# Antibody edits against a cyclic-phosphate processing Receiver domain-containing protein

The target, from Campylobacterales (possibly one domain of the protein): MRCMEWKLYLDDIRTPKDPTFVISRTVKDAQNLILTCGVPMFISFDHDLGMDNTLKVHPSGYDFAKWLVEMDMDGIISIPKNFTFIVHSANPVGAENIRIYLHTYMEFKYNEVKAQ

The starting antibody Fv, numbered sequentially along each chain: VH: DVQLQESGPSLVKPSQTLSLTCSVTGDFGRNRPLSWIRKFPGNRLEYMGYVLFERRTRYNPSLKSRISITRDTSKNQYYLDLNSVTTEDTATYYCANMTLSYWGQGTLVTVSA VL: DIVLTQSPATLSVTPGNSVSLSCRASQSDFRMHHWYQQKSHESPRLLIKYEKQLRSGIPSRFSGSGSGTDFTLSINSVETEDFGMYFCQQKFFRGSTFGGGTKLEIK

Predicted starting complex, target first:
């Protein structure tokens, strides 16, 4: 079963004003949703996603961006051409890492075509 | 349960074309991207290149004029051709997925007169 | 072109001791950094991806660290099954490069 077009908001605490977002509080929850429903047409990323009960830092939004690319490169998921995103994190280094990584990958996937 | 298997000649003469096949079985899936890697005597690894689902390729610049990576989606097979080989192309050749988490067992190809 | 320099080329260790293997990149980039193990007569095996993420099924005595141009694979309390070759890799969507390898051998 493939879900309808959907939007993802990744944040350990905050909730978006737009009620049409599906919210994930951890990278693992976001990964499970994508493996079940496909890649959303839009993601709003946080970078810092808090700690578990043992004070171990959860995987970050940047770790999630890397996972998206790895899964797409291996053909397990398919990031659509119309995919877009923003980063709503206050962490400027983390936010810039996510932006550069995903923008560079989408350019590679869809705009650097060499026919065989 | 994924298996990648390299096959082809174990001996190739200088100036000839080295041609190898990677056959894929199991849960790897059809039409997935695939990479070729080789290991030289002396244990150096070289990433040779890849072919994507839509047949787009990317090759190591050191090999670009001599290498071709192609595939046959109906047979779920992938091919490596390396033209104009010399003894320096003697290596064990591997196929692997794009993330290099699944590797074939490798096939040794010796280039010798 | 990115060059990965691994050191030492050979590391002799008595089982039970801990070791660290070094990998240095000629450039600092937004690239994925991975570590592989290759034992005699086997294909390479991915150990660590993204600098520090241990692949499922790899023993917890392995760990990765580093950023920028300097990366380290650490093995706490080496076991006899750990001897073999270790390779670092930097990966980019358009290509990949490997280090020259470090041989871990019994002292």
């Amino acid at each position: 079963m493939r879900c309808m077009e959907w939007k993802l908001y990744l944040d350990d605490i905050r909730t978006p004003k737009d009620p049409t977002f599906v919210i994930s509080r951890t990278v693992k929850d976001a990964q499970n949703l994508i493996l079940t429903c496909g890649v959303p047409m839009f993601i709003s990323f946080d970078h810092d996603l808090g700690m578990d009960n043992t004070l171990k830092v959860h995987p970050s939004g940047y770790d999630f961006a890397k996972w998206l690319v790895e899964m797409d490169m291996d053909g397990i998921i398919s990031i659509p051409k119309n995919f877009t995103f923003i980063v709503h994190s206050a962490n400027p280094v983390g936010a810039e890492n996510i932006r550069i990584y995903l923008h560079t990958y989408m350019e590679f996937k869809y705009n650097e075509v060499k026919a065989q | 349960d994924v298996q990648l298997q390299e096959s082809g000649p174990s001996l190739v003469k200088p100036s000839q074309t080295l041609s190898l096949t990677c056959s894929v079985t199991g849960d790897f899936g059809r039409n997935r991207p695939l990479s070729w890697i080789r290991k030289f005597p002396g244990n150096r690894l070289e990433y040779m290149g890849y072919v994507l689902f839509e047949r787009r390729t990317r090759y190591n610049p050191s090999l670009k004029s001599r290498i071709s990576i192609t595939r046959d989606t109906s047979k779920n097979q992938y091919y490596l051709d390396l033209n104009s080989v010399t003894t320096e192309d003697t290596a064990t050749y591997y196929c692997a997925n794009m993330t290099l988490s699944y590797w074939g067992q490798g096939t040794l190809v010796t280039v010798s007169a | 072109d990115i060059v990965l320099t691994q050191s030492p080329a050979t590391l002799s260790v008595t089982p039970g001791n801990s070791v660290s293997l070094s990998c240095r990149a000629s450039q600092s980039d937004f690239r994925m950094h991975h570590w592989y193990q290759q034992k005699s007569h086997e294909s390479p095996r991915l150990l660590i991806k993204y600098e520090k993420q241990l692949r499922s099924g790899i023993p917890s005595r392995f760990s990765g660290s580093g950023s920028g141009t300097d990366f380290t694979l650490s093995i706490n309390s080496v076991e006899t099954e750990d001897f073999g070759m270790y390779f670092c890799q930097q990966k980019f969507f358009r290509g990949s490069t490997f280090g020259g390898g470090t041989k871990l051998e019994i002292k």

All structures and changes in binding here are computed, not measured.

## The binding loops of both chains

Do heavy-chain P33M and R56Y, with light-chain R94G, make the binder less effective? Pro33 rests on target Met73 and Asp74. Arg56 hydrogen-bonds to the backbone of target Phe108, Lys109 and Glu112, while Arg94 touches Phe108 and forms a salt bridge with Glu112.

Yes, it is predicted to be far less effective. No reliable bound structure emerges, so the cause is unclear, and the starting design remains the running best.

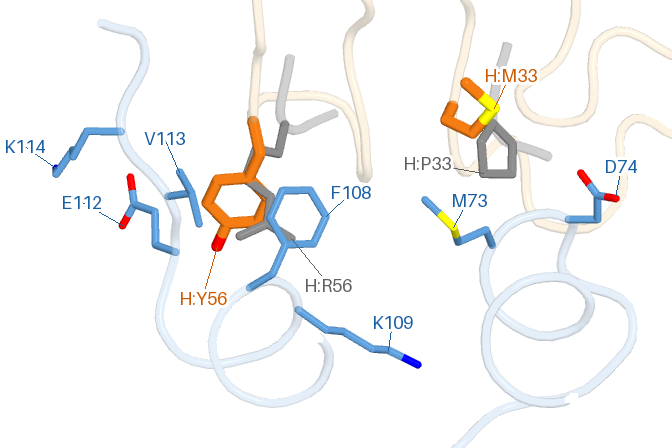
Heavy-chain R56Y and P33M near target Met73, Asp74, Phe108 and Glu112, with old side chains gray, new ones orange and target residues blue. The close-ups each come from a single predicted structure, whose polar contacts are dashed; the text follows the consensus of the predictions, so the two can differ.

Do heavy-chain N97D and light-chain Y50Q and F93Q leave binding better or worse? Asn97 hydrogen-bonds to target Asp74, and Tyr50 to target Glu70. Phe93 nestles among target Val69, Met73, Tyr101, Thr104, Tyr105 and Phe108.

Far worse, by prediction, with no dependable placement. Putting an acid beside target Asp74 and removing aromatic rings could each be costly.

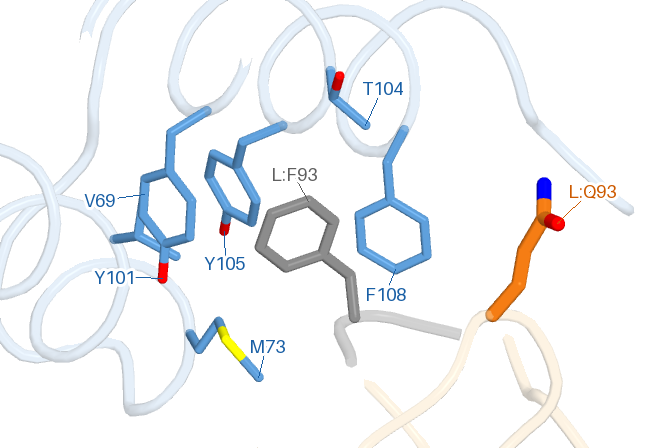
Light-chain F93Q, laid onto the earlier pose, near target Val69, Tyr101, Tyr105 and Phe108.

Were the binder to carry heavy-chain T99Y and light-chain Y50N, how would it fare? Thr99 touches target Glu70 and hydrogen-bonds to Asp74, while Tyr50 lies against target Lys66 and Glu70.

Likely worse than the running best. The bound arrangement is uncertain, though both edits plausibly disturb the fit around target Glu70.

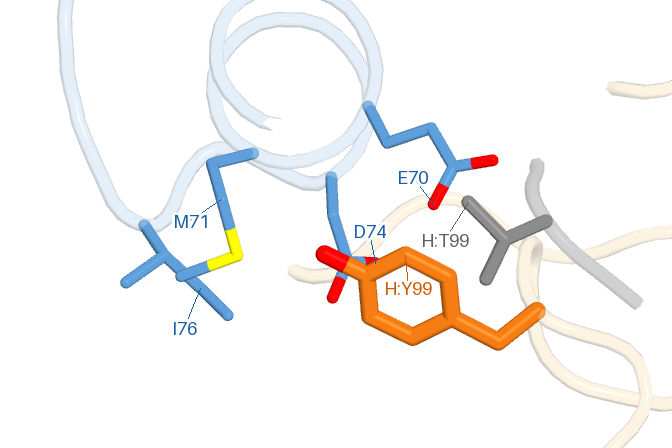
Heavy-chain T99Y near target Glu70, Met71, Asp74 and Ile76.

Is the heavy-chain R56S variant a weaker or stronger partner? Arg56 hydrogen-bonds to the backbone of target Phe108, Lys109 and Glu112 and touches Lys114.

Neither, the prediction suggests, and the edit is not kept. Serine only grazes target Val113, which heavy-chain Leu52 now contacts, and heavy-chain Arg32 loses its bond to the target Asp74 backbone. The arginine's bonds at position 56 seem dispensable, perhaps because water can replace them.

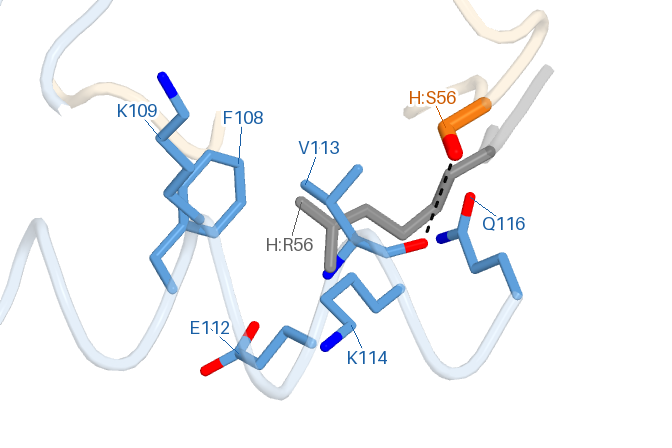
Heavy-chain R56S near target Phe108, Lys109, Glu112 and Val113.

## Light-chain CDR-L1 and CDR-L3

Is light-chain R31D expected to increase affinity? Arg31 has no lasting contact with the target.

Yes, an increase is expected, and this becomes the running best. Asp31 brushes target Lys66, heavy-chain Thr99 adds a backbone hydrogen bond to target Asp74, and light-chain Phe30 leaves target Ile100. No salt bridge appears, but a negative charge probably suits the lysine's neighborhood better than a positive one.

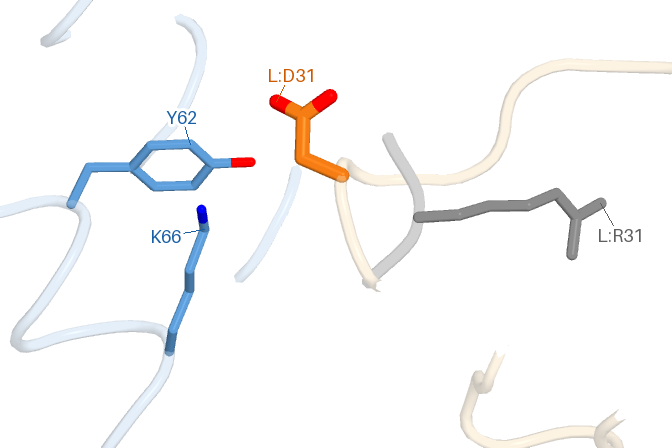
Light-chain R31D near target Tyr62 and Lys66.

Do light-chain M32L, R94G and G95R make the binder less effective? Met32 rests on target Tyr101, Arg94 touches target Phe108 and pairs with Glu112, and Gly95 makes no regular contact.

No, it is predicted to be more effective, and all three edits carry forward. Leu32 stays on target Tyr101, Gly94 skims Phe108, and Arg95 finds no steady partner. Light-chain Phe30, Lys49 and Phe92 gain packing against target Ile100, Glu70 and Thr104, respectively. Better-seated loops may outweigh the lost salt bridge, though no single edit can take the credit.

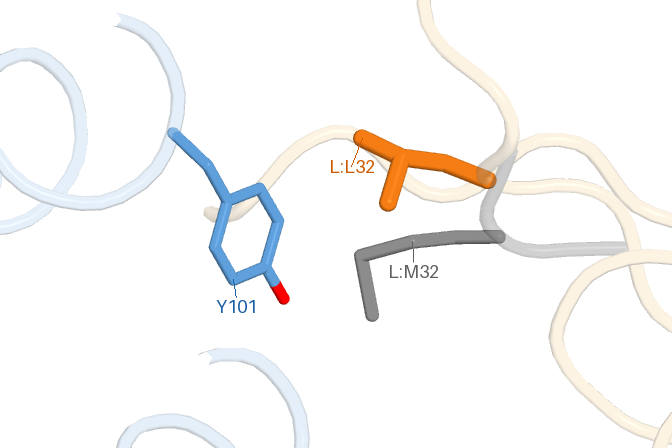
Light-chain M32L beside target Tyr101.

## The CDR-H1, CDR-H2 and CDR-L2 loops

Do heavy-chain R32E and R58K leave binding better or worse? Arg32 hydrogen-bonds to the target Gly75 backbone and touches Ile76, while Arg58 forms a salt bridge with target Glu112.

Worse, in the model. Neither new residue holds a contact, and the binder sits differently. Glu32 may be repelled by nearby target Asp74, but the lost salt bridge could also matter.

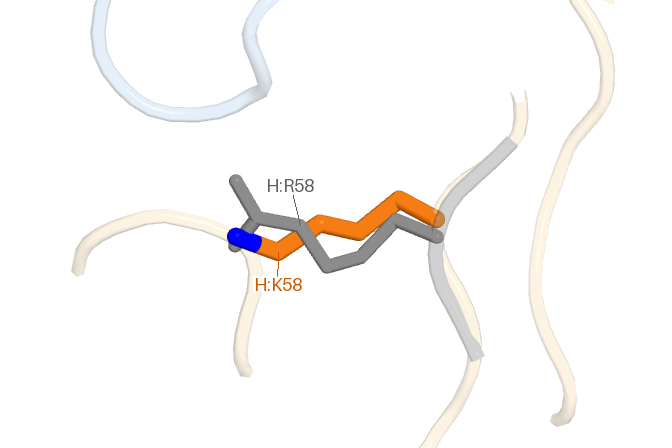
Heavy-chain R58K, with the old binder laid onto the new pose and no target residue close enough to draw.

With heavy-chain R55K and light-chain Y50T, how would the binder fare? Arg55 has no stable contact, whereas Tyr50 lies against target Lys66 and Glu70 and hydrogen-bonds to the latter.

Likely worse than the running best. Lys55 also has no partner, and Thr50 retains only target Lys66. New backbone bonds from light-chain Phe30 and Asp31, to target Tyr62 and Lys66, do not rescue the variant. Losing tyrosine's reach to target Glu70 is the likelier cause.

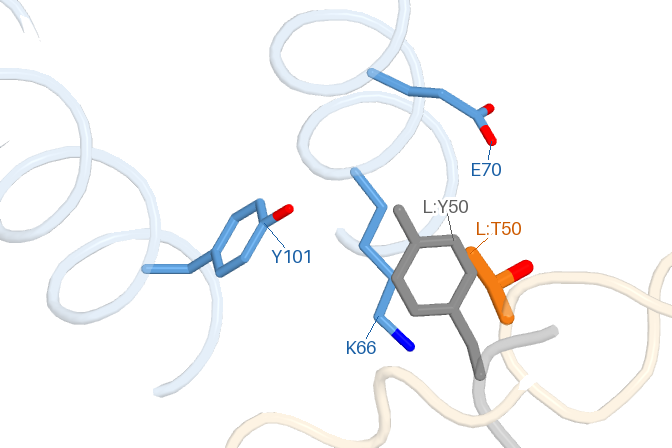
Light-chain Y50T near target Lys66, Glu70 and Tyr101.

Is the heavy-chain T57E variant a weaker or stronger partner? In the running best, Thr57 does not consistently touch the target.

Apparently neither, as modelled, so threonine stays. Glu57 makes no lasting contact either, and its charge probably faces water.

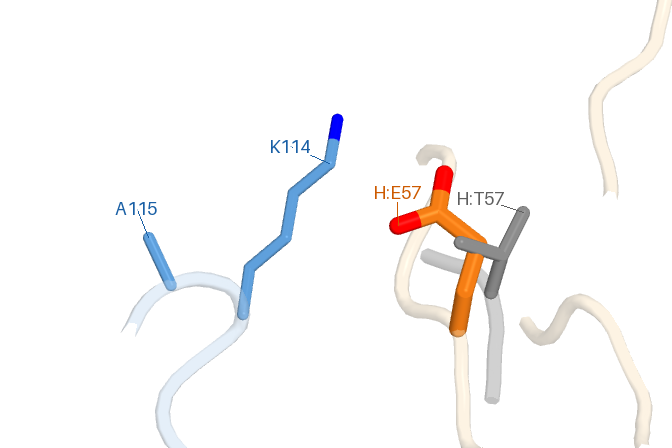
Heavy-chain T57E near target Lys114 and Ala115.

## The light chain and the target's helices

Is light-chain F93Y expected to increase affinity? Phe93 sits among target Val69, Tyr101, Thr104, Tyr105 and Phe108.

No, a decrease is expected. Tyrosine keeps those neighbors and adds a hydrogen bond to the target Tyr101 backbone, while light-chain Tyr50 loses its packing against target Glu70. Burying a polar group in this largely hydrophobic pocket may cost more than the new bond repays.

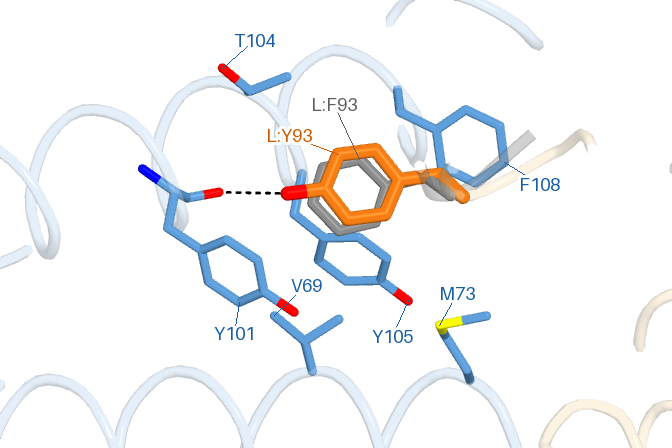
Light-chain F93Y among target Val69, Met73, Tyr101, Thr104, Tyr105 and Phe108.

Does light-chain K49R make the binder less effective? This framework lysine lies against target Glu70 and forms a salt bridge with it.

Yes, it is predicted to be less effective. Arginine keeps the salt bridge but loses the packing, which suggests that side-chain shape matters here as well as charge.

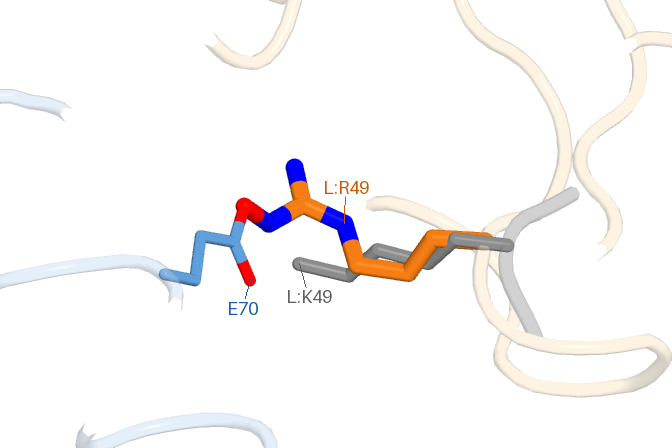
Light-chain K49R beside target Glu70.

Do light-chain F30I and F93R leave binding better or worse? Phe30 touches target Ile100, and Phe93 fills the pocket lined by target Val69, Tyr101, Tyr105 and Phe108.

Far worse, by prediction, and no trustworthy complex forms. A charge in that pocket is the natural suspect, since every replacement of Phe93 so far is more polar and appears in a poorer variant. F30I may contribute too.

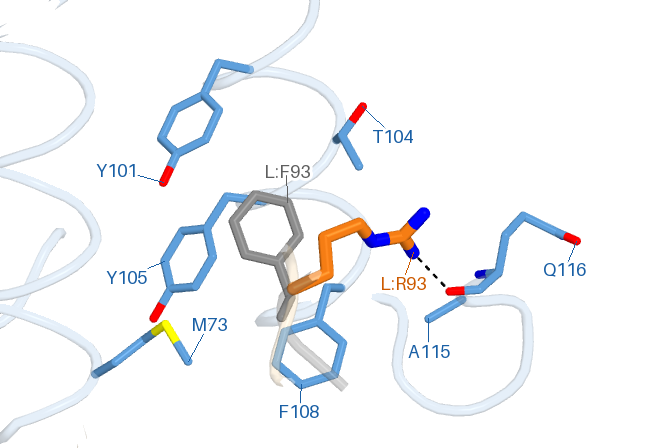
Light-chain F93R near target Met73, Tyr101, Tyr105 and Phe108.

Were the binder to carry light-chain Q53N, how would it fare? Gln53 hydrogen-bonds to target Asp63.

Likely on par with the running best, which stands. The shorter asparagine only grazes target Asp63. Heavy-chain Arg32 also loses its bond to target Gly75, and light-chain Lys49 its packing on target Glu70. The Asp63 bond seems to add little, though the contacts do not explain why all these losses are tolerated.

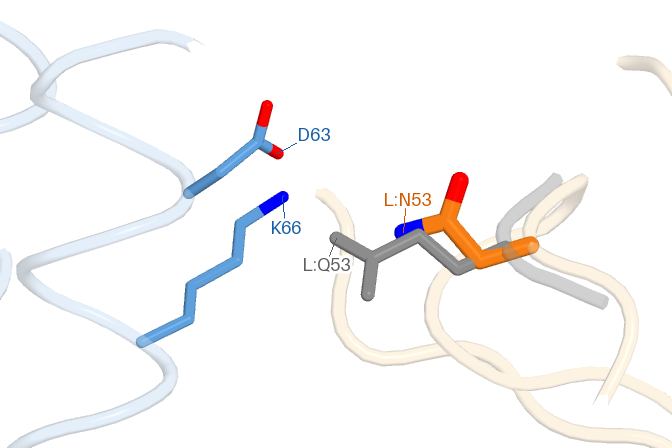
Light-chain Q53N near target Asp63 and Lys66.

## The loops around target Met73, Asp74 and Phe108

Is the variant with heavy-chain T99V and light-chain G94P a weaker or stronger partner? Thr99 touches target Glu70 and hydrogen-bonds to Asp74 through both side chain and backbone. Gly94 skims target Phe108.

Weaker, the prediction suggests. Pro94 settles against target Phe108, and Val99 keeps threonine's packing but not its hydrogen bonds. Among other shifts, light-chain Tyr50 lets go of target Glu70. Valine matches threonine's shape without its hydroxyl, a plausible cause, although proline may also reshape its loop.

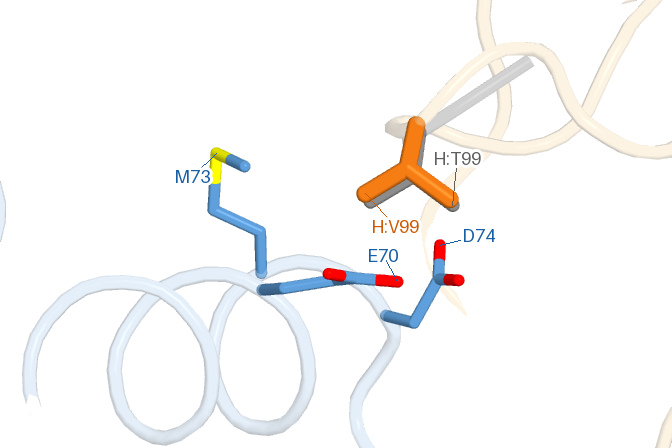
Heavy-chain T99V near target Glu70, Met73 and Asp74.

Are heavy-chain P33L, R55D and T99Y expected to increase affinity? Pro33 rests on target Asp74, Thr99 hydrogen-bonds to it, and Arg55 has no steady partner.

No, a decrease is expected. Leu33 meets target Met73, Tyr99 lies against Glu70 and Met73, and Asp55 remains unengaged. Heavy-chain Leu52 and Phe53 gain target Phe108 and Lys109, but heavy-chain Asn97 and Met98 lose contacts with target Asp74. The bulkier side chains probably disrupt the grip on that aspartate.

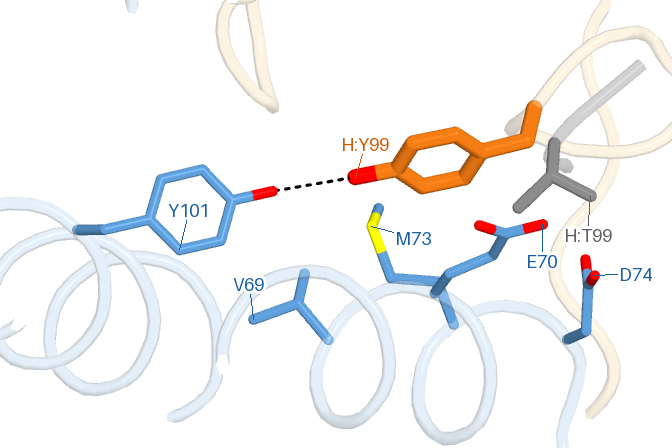
Heavy-chain T99Y near target Glu70, Met73, Asp74 and Tyr101.

Do heavy-chain L52F and light-chain K91R make the binder less effective? Neither old residue touches the target consistently in the running best.

No, it is predicted to be more effective, and both edits join the running best. Phe52 lies against target Phe108 and Lys109, while Arg91 brushes target Glu70 and Met73. Heavy-chain Phe53 gains target Asp72 and Gly75, and heavy-chain Arg32 takes over from Pro33 in packing on target Asp74. The larger ring plausibly reaches surface that leucine misses, though its effect cannot be separated from K91R.

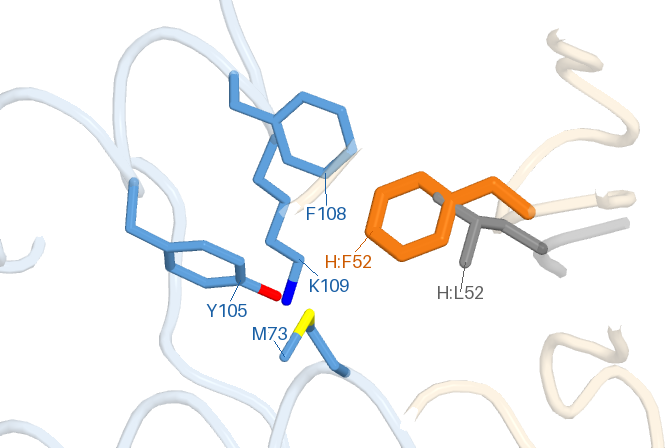
Heavy-chain L52F near target Met73, Tyr105, Phe108 and Lys109.

Does heavy-chain P33S leave binding better or worse? Pro33 now only lightly touches target Met73, Asp74 and Gly75.

Worse, in the model. Serine grazes target Met73 alone. Heavy-chain Arg32 and Phe53 lose their packing on target Gly75, and Phe53 also leaves Asp72. Proline's rigid ring may matter mainly by holding its neighbors in position.

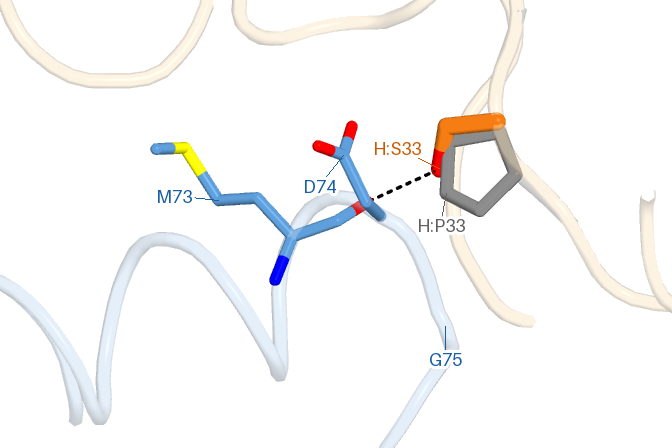
Heavy-chain P33S near target Met73, Asp74 and Gly75.

With heavy-chain P33N and F53L and light-chain Q53T, how would the binder fare? Pro33 skims target Met73, Asp74 and Gly75. Phe53 rests on target Asp72, Gly75 and Lys109, and Gln53 hydrogen-bonds to target Asp63.

Likely worse than the running best. Asn33 bonds to the target Met73 backbone, but Leu53 retains only Lys109, Thr53 has no steady contact, and heavy-chain Arg32 stops packing on target Asp74. Since Q53N is tolerated and P33S is not, the heavy-chain edits are the likelier causes.

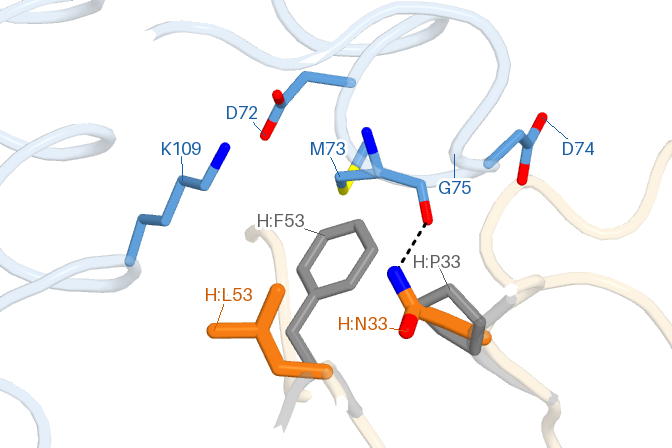
Heavy-chain F53L and P33N near target Asp72, Met73, Asp74, Gly75 and Lys109.

## What this target wants from a binder

The best design carries heavy-chain L52F and light-chain R31D, M32L, K91R, R94G and G95R. It is predicted to bind far better than the starting design, with a confidently modelled interface.

Its sequence is: VH: DVQLQESGPSLVKPSQTLSLTCSVTGDFGRNRPLSWIRKFPGNRLEYMGYVFFERRTRYNPSLKSRISITRDTSKNQYYLDLNSVTTEDTATYYCANMTLSYWGQGTLVTVSA VL: DIVLTQSPATLSVTPGNSVSLSCRASQSDFDLHHWYQQKSHESPRLLIKYEKQLRSGIPSRFSGSGSGTDFTLSINSVETEDFGMYFCQQRFFGRSTFGGGTKLEIK

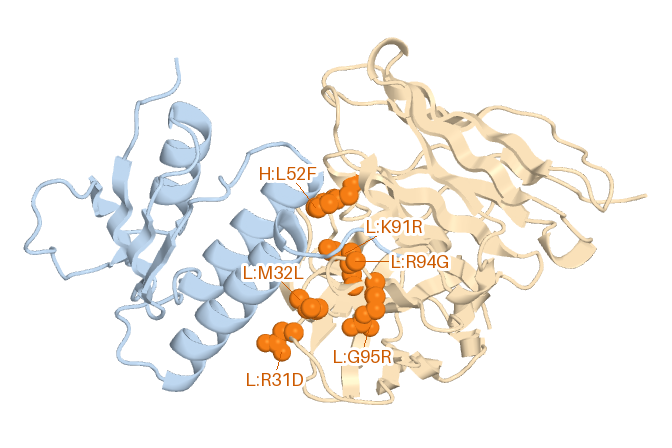
The final complex, with the target pale blue, the binder pale orange and side chains that differ from the start as orange spheres.

The predictions favor hydrophobic side chains against the target's helices. Light-chain Phe93 fills the pocket of target Val69, Tyr101, Thr104, Tyr105 and Phe108, flanked by light-chain Phe30, Leu32 and Phe92. Heavy-chain Phe52 and Phe53 extend the aromatic cover over target Phe108, Lys109 and Gly75.

At the target's acidic residues, they favor hydrogen-bond donors that fit closely. Heavy-chain Asn97, Thr99 and the Met98 backbone hold target Asp74, with heavy-chain Arg32 alongside and Pro33 probably shaping that loop. Light-chain Lys49 and Tyr50 hold target Glu70. Near target Lys66, aspartate is preferred to arginine at light-chain 31. Heavy-chain 56 and 57 and light-chain 53 tolerate the single edits tried.

The predictions argue against polar groups at light-chain 93, arginine at light-chain 49 and giving up heavy-chain Pro33. On the weaker evidence of combined edits, they also discourage acids near target Asp74, smaller residues at light-chain 50, and bulky or nonpolar replacements for heavy-chain Thr99.